# Side-chain substitutions in a minibinder against a bacterial aldehyde-activating protein

Target sequence: MTKRTAACSCGQLHLACNGEPVRISICHCLECQKRTGSIFGAQARYPREQVTIEGDSSQWTRRGDSGESATFHFCPTCGATVYWEPNAMPGFVSVAVGAFADPAFPPPYVSVYEERVHPWALALGELPLERHF

Starting binder sequence: HLSREEKRQIIRRLFNIHDELAKQIHKLVEQLKKASGDERKKIEKEIEEVKAKVRIVVKMIAIVVASR

The 68-residue binder meets the aldehyde-activating protein with two helices. The first lies against the target's strand residues Val22 and Arg23 and reaches loops bearing Tyr109, Asp65 and Ser66. The second covers a largely nonpolar patch around target Met89, Pro90 and Phe92. All structures and binding effects described here are computational predictions, not measurements. Each mutant is compared with the parent, meaning the best design up to that point, and every substitution is in the binder.

## 1. p.Val58Trp

If the binder is altered by p.Val58Trp, it is predicted to bind far less strongly. Val58, on the second helix, rests against target Met89 and Pro90, whereas the mutant cannot be placed reliably on the target. The indole is plausibly too large for the space beside this loop. Valine stays.

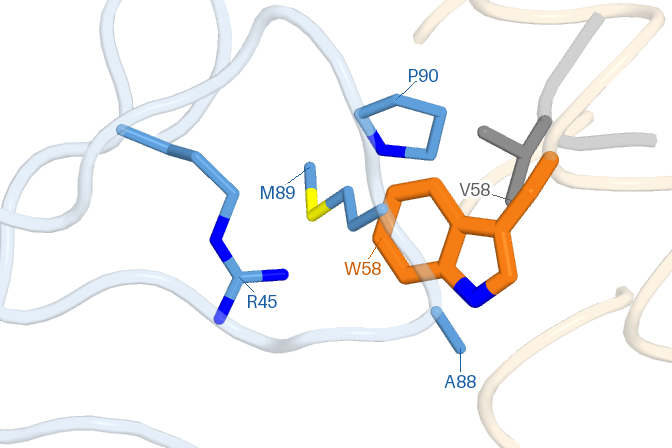
Binder p.Val58Trp, with the old side chain gray, the new one orange, and target Arg45, Ala88, Met89 and Pro90 blue. Each close-up shows one of several predicted models, with close polar atoms joined by dashes; the description keeps to bonds found in a majority of the models.

## 2. p.Asp19Trp

When p.Asp19Trp is introduced into the parent, predicted binding is greatly weakened. Asp19, on the first helix, forms a salt bridge with target Arg23. Tryptophan removes the charge and adds bulk, either of which could explain why no dependable bound arrangement emerges. The parent is retained.

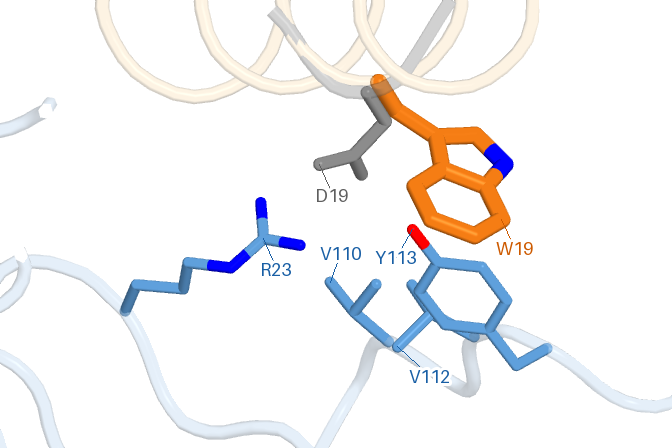
Binder p.Asp19Trp, superimposed on the parent's pose, with target Arg23, Val110, Val112 and Tyr113.

## 3. p.Lys23His

The substitution p.Lys23His renders the binder more potent in predicted binding. Lys23, on the first helix, has no persistent partner, but histidine lies against target Tyr113 and hydrogen-bonds to target Glu115. Binder His26 also comes to rest on Tyr113. A compact ring that offers both a flat face and a hydrogen-bonding nitrogen appears well suited to this aromatic and acidic pair. The mutant becomes the parent.

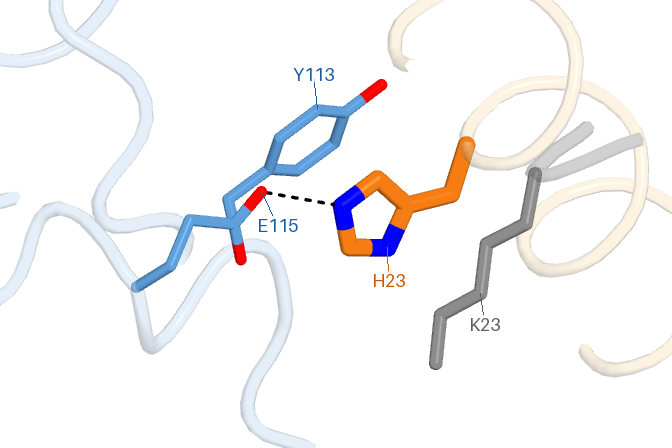
Binder p.Lys23His with target Tyr113 and Glu115.

## 4. p.Val58Trp with His23 present

There is reason to expect that p.Val58Trp makes binding much weaker in the new parent too. Here Val58 contacts target Ala88 and Met89, and tryptophan again leaves the complex without a trustworthy geometry. Binder His23 evidently cannot offset the presumed crowding, and the substitution is dropped.

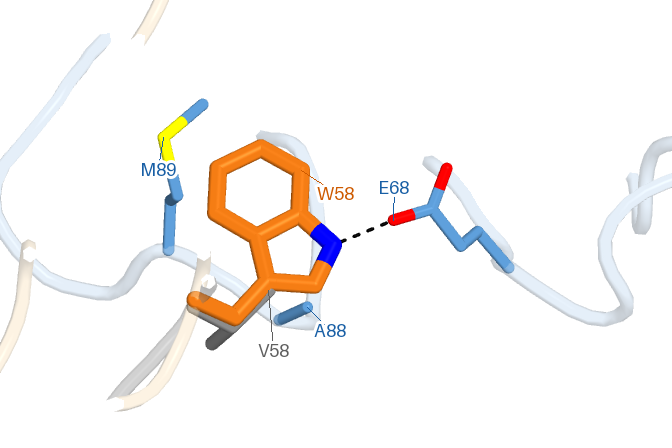
Binder p.Val58Trp with target Glu68, Ala88 and Met89.

## 5. p.Arg4Lys + p.Asp19Leu

The pair p.Arg4Lys + p.Asp19Leu is predicted to impair binding severely. In the parent's first helix, Arg4 only grazes target Gln50, while Asp19 pairs with target Arg23; the mutant's contacts cannot be assigned with confidence. The substitutions are not tested separately, but loss of the salt bridge is the likelier cause, since the tryptophan mutant at position 19 shares it. Neither is kept.

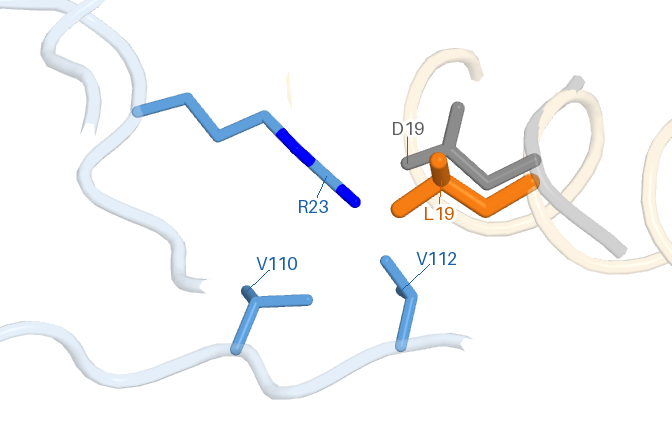
Binder p.Asp19Leu, superimposed on the parent's pose, with target Arg23, Val110 and Val112.

## 6. p.Ala22Ser

Relative to the parent, p.Ala22Ser gives a roughly equivalent binder in the prediction. Alanine and serine alike only brush target Ser66 and Tyr113 from the first helix, so the added hydroxyl finds no evident partner. Binder Asp19 gains contact with target Val112, and binder Lys51 with target Ser66, without clear benefit. Alanine remains.

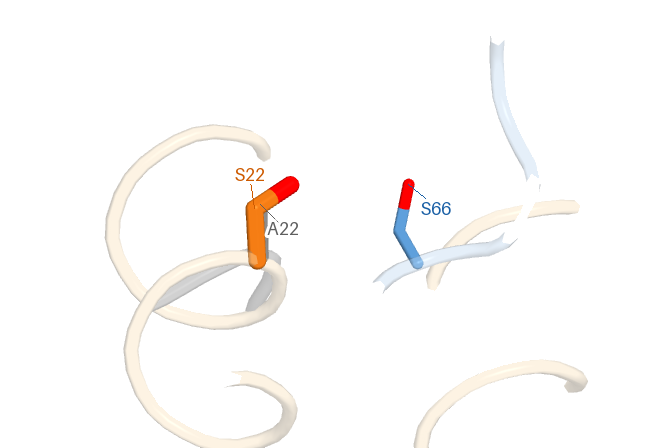
Binder p.Ala22Ser with target Ser66.

## 7. p.Phe15Asp + p.His18Phe

If the parent receives p.Phe15Asp + p.His18Phe, it is expected to bind less strongly. Phe15, on the first helix, sits among target Val22, Arg23, Arg45, Met89 and Phe92. Aspartate forms salt bridges with the arginines but abandons the nonpolar residues. One turn along, Phe18 preserves the contact of His18 with target Met89 but loses its packing and hydrogen bond with target Glu68. The new charge pairs seem not to repay these losses, although the cost cannot be divided between the substitutions. Both are discarded.

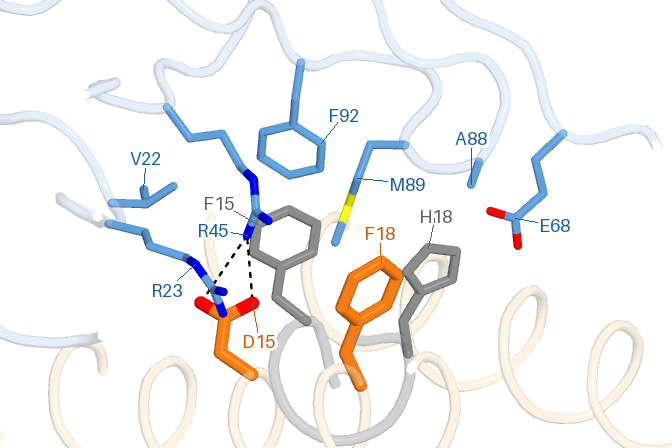
Binder p.Phe15Asp + p.His18Phe with target Val22, Arg23, Arg45, Glu68, Met89 and Phe92.

## 8. p.Val65Glu

When p.Val65Glu is introduced, computed binding improves. Like valine, the glutamate leans on target Phe92 from the second helix, and binder Ile11 gains contact with target Val22. However, the new carboxylate lies near target Glu49, which should be repulsive, so the contacts do not readily explain the result. Glu65 is carried forward.

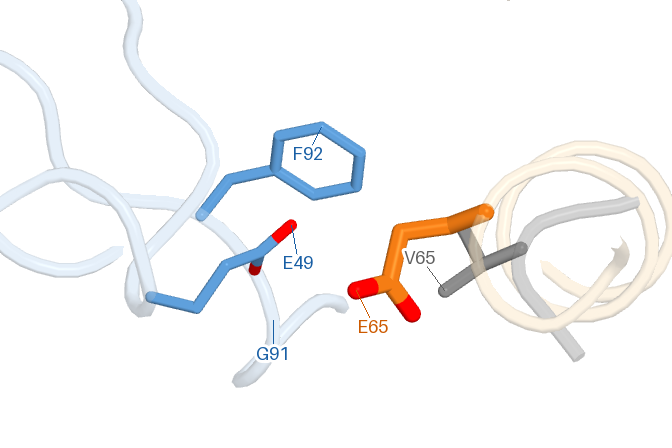
Binder p.Val65Glu with target Glu49, Gly91 and Phe92.

## 9. p.Arg8Val

The substitution p.Arg8Val renders the modelled binder more potent at binding the target. Arg8, early in the first helix, lies along target Glu20 and Val22, whereas valine touches only Val22. Binder Arg12 acquires a hydrogen bond to the backbone of that residue, while binder Val58 loses contact with target Met89. A short nonpolar side chain may suit Val22 and let the helix settle against the strand. Val8 joins the parent.

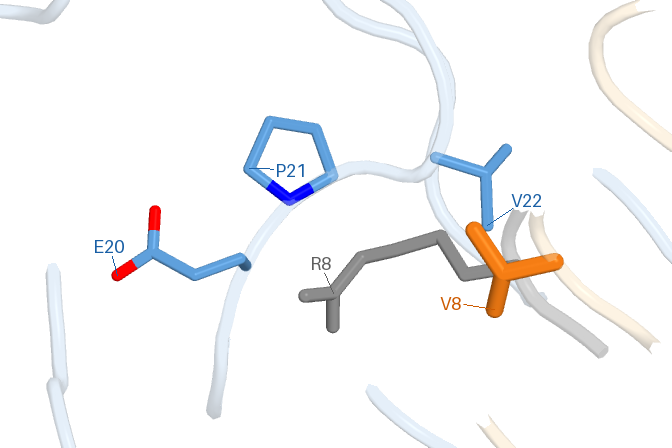
Binder p.Arg8Val with target Glu20, Pro21 and Val22.

## 10. p.Val58Leu

There is reason to expect that p.Val58Leu makes binding neither stronger nor weaker. Val58 now contacts target Ala88, and the longer leucine also reaches target Met89, but binder Ile61 loses contact with target Phe92. These changes may cancel. The position seems to accept a modest enlargement, though not one as great as tryptophan. The parent keeps valine.

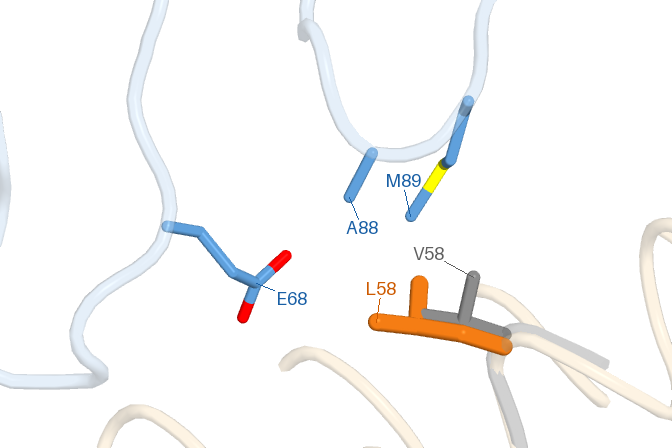
Binder p.Val58Leu with target Glu68, Ala88 and Met89.

## 11. p.His23Arg

On the computed evidence, p.His23Arg probably impairs binding greatly. Arginine still lies against target Tyr113, but the hydrogen bond to target Glu115 disappears, as does that between binder His26 and target Arg116. Both lysine and arginine fare worse than histidine here, suggesting that ring shape and hydrogen-bond geometry matter more than a positive charge near Glu115. His23 is retained.

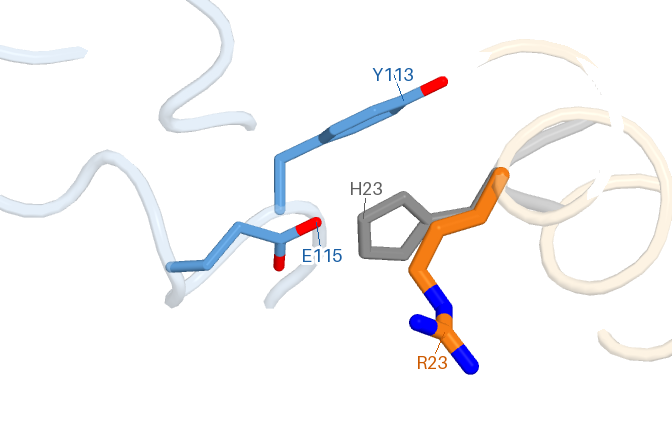
Binder p.His23Arg with target Tyr113 and Glu115.

## 12. p.Arg12Tyr + p.Ile61Phe

Relative to the parent, p.Arg12Tyr + p.Ile61Phe yields a poorer predicted binder. Arg12, on the first helix, hydrogen-bonds to the target's Val22 backbone and to Tyr109, against which it also rests. Tyrosine loses those bonds and lies against target Arg23, Tyr109 and Val110. On the second helix, Phe61 contacts target Met89 and Phe92 as isoleucine does, and binder Arg68 gains a salt bridge to target Glu49. Added aromatic bulk at either position might be responsible. Neither substitution is adopted.

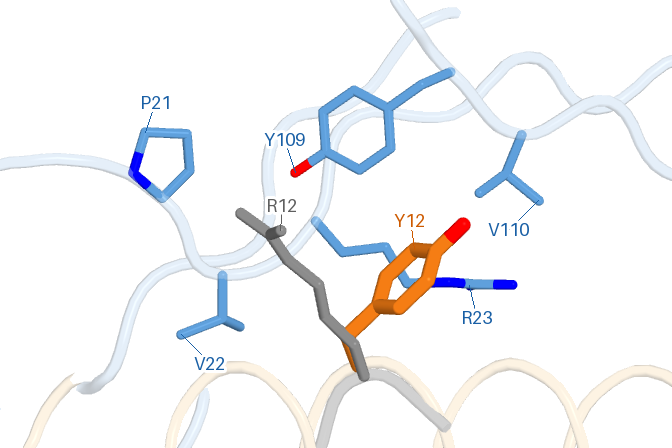
Binder p.Arg12Tyr with target Pro21, Val22, Arg23, Tyr109 and Val110.

## 13. p.Arg12Glu

If the parent is changed by p.Arg12Glu, it is predicted to bind about as strongly. Glutamate gives up the arginine's hydrogen bonds and only skims target Val22, Arg23 and Tyr109, while binder Val54 gains contact with target Glu68. Those bonds thus appear dispensable or easily compensated, and their loss alone is unlikely to explain the preceding mutant. Arg12 stays.

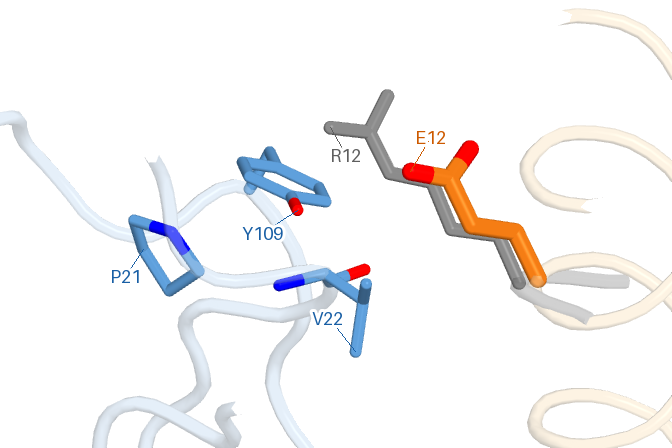
Binder p.Arg12Glu with target Pro21, Val22 and Tyr109.

## 14. p.Ile61Tyr

When p.Ile61Tyr is introduced, modelled binding is weakened. Tyrosine keeps the isoleucine's contacts with target Met89 and Phe92, adds Pro90, and hydrogen-bonds to the backbone of Met89 and Pro90. Binder Arg4 and Arg68 also form salt bridges with target Glu49. Yet binder Arg12 separates from target Tyr109, and binder Phe15 from target Val22. The larger ring may win its local contacts by displacing the first helix. Isoleucine is kept.

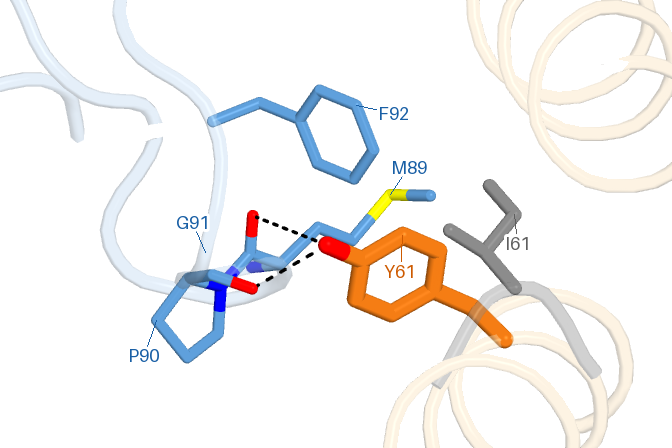
Binder p.Ile61Tyr with target Met89, Pro90, Gly91 and Phe92.

## 15. p.Ile11Leu + p.Arg68Leu

Together, p.Ile11Leu + p.Arg68Leu are predicted to render the binder more potent. Leu11, on the first helix, contacts target Phe92 as isoleucine does. At the binder's C terminus, Arg68 has no lasting partner, while leucine lightly touches target Pro47. Binder Arg4 gains a hydrogen bond to target Gln50, and binder Arg12 settles against target Val22. A subtly better seating of the first helix may account for the gain, but neither substitution can be credited alone. Both are carried forward.

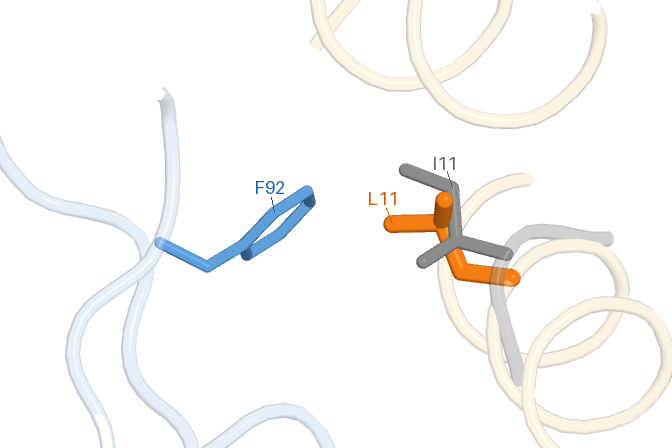
Binder p.Ile11Leu with target Phe92.

## 16. p.Phe15Tyr

There is reason to expect that p.Phe15Tyr makes binding far weaker. Tyrosine stays against target Val22, Arg23 and Arg45 but loses the phenylalanine's contacts with Met89 and Phe92. Binder Val8 and Arg12 also release target Val22, and new packing against target Val112 and Glu68 does not compensate. The hydroxyl may be hard to accommodate beside the nonpolar patch, which the polar Asp15 also fails to engage. Phe15 remains.

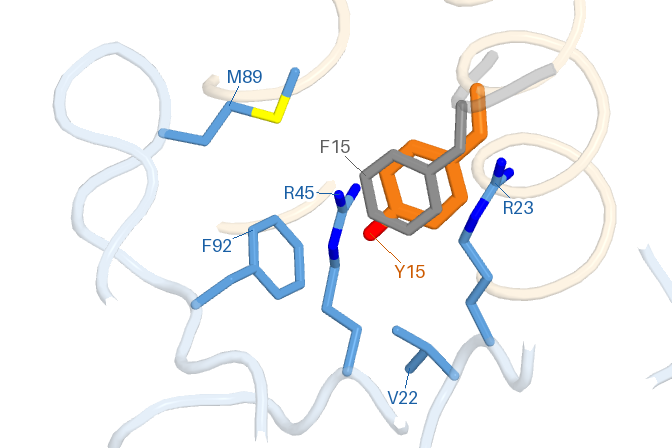
Binder p.Phe15Tyr with target Val22, Arg23, Arg45, Met89 and Phe92.

## The resulting design and the target's preferences

The best design is mutant 15, which carries p.Arg8Val + p.Ile11Leu + p.Lys23His + p.Val65Glu + p.Arg68Leu. It is predicted to bind far better than the starting binder, and its interface is modelled with confidence.

Final binder sequence: HLSREEKVQILRRLFNIHDELAHQIHKLVEQLKKASGDERKKIEKEIEEVKAKVRIVVKMIAIVEASL

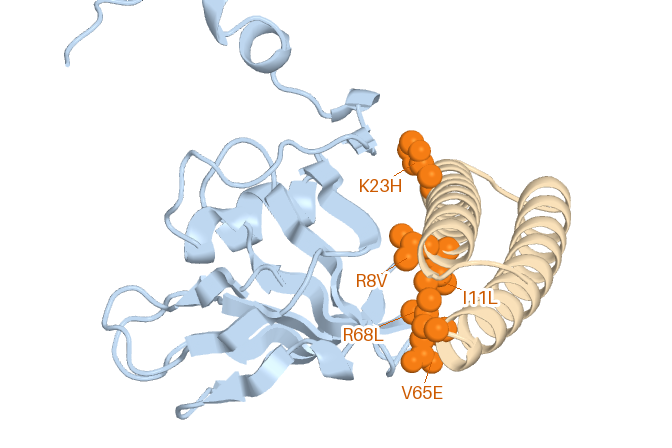
The whole final complex, with the target pale blue, the binder pale orange, and side chains that differ from the start as orange spheres.

The predictions favor an interface carried by binder positions 15, 19 and 23 on the first helix. Position 15 is best served by phenylalanine, whose nonpolar ring spans the target's strand residues and its Met89 and Phe92 patch. Position 19 favors aspartate opposite target Arg23, and position 23 favors histidine against target Tyr113 and Glu115. Binder His18 hydrogen-bonds to target Glu68, although its contribution is not isolated.

Around these residues, the predictions favor aliphatic side chains of modest size: valine at binder position 8, valine or leucine at 58, and isoleucine at 61. Leucines at 11 and 68 are supported only as a pair, glutamate at 65 is favored for unclear reasons, and position 12 accepts either arginine or glutamate.

The predictions argue against tryptophan at binder position 58, aromatic rings at 61, polar groups at 15, hydrophobic replacements at 19 and long basic side chains at 23. On this surface, additional salt bridges or hydrogen bonds do not ensure better predicted binding, particularly when they come at the expense of the packing around binder Phe15.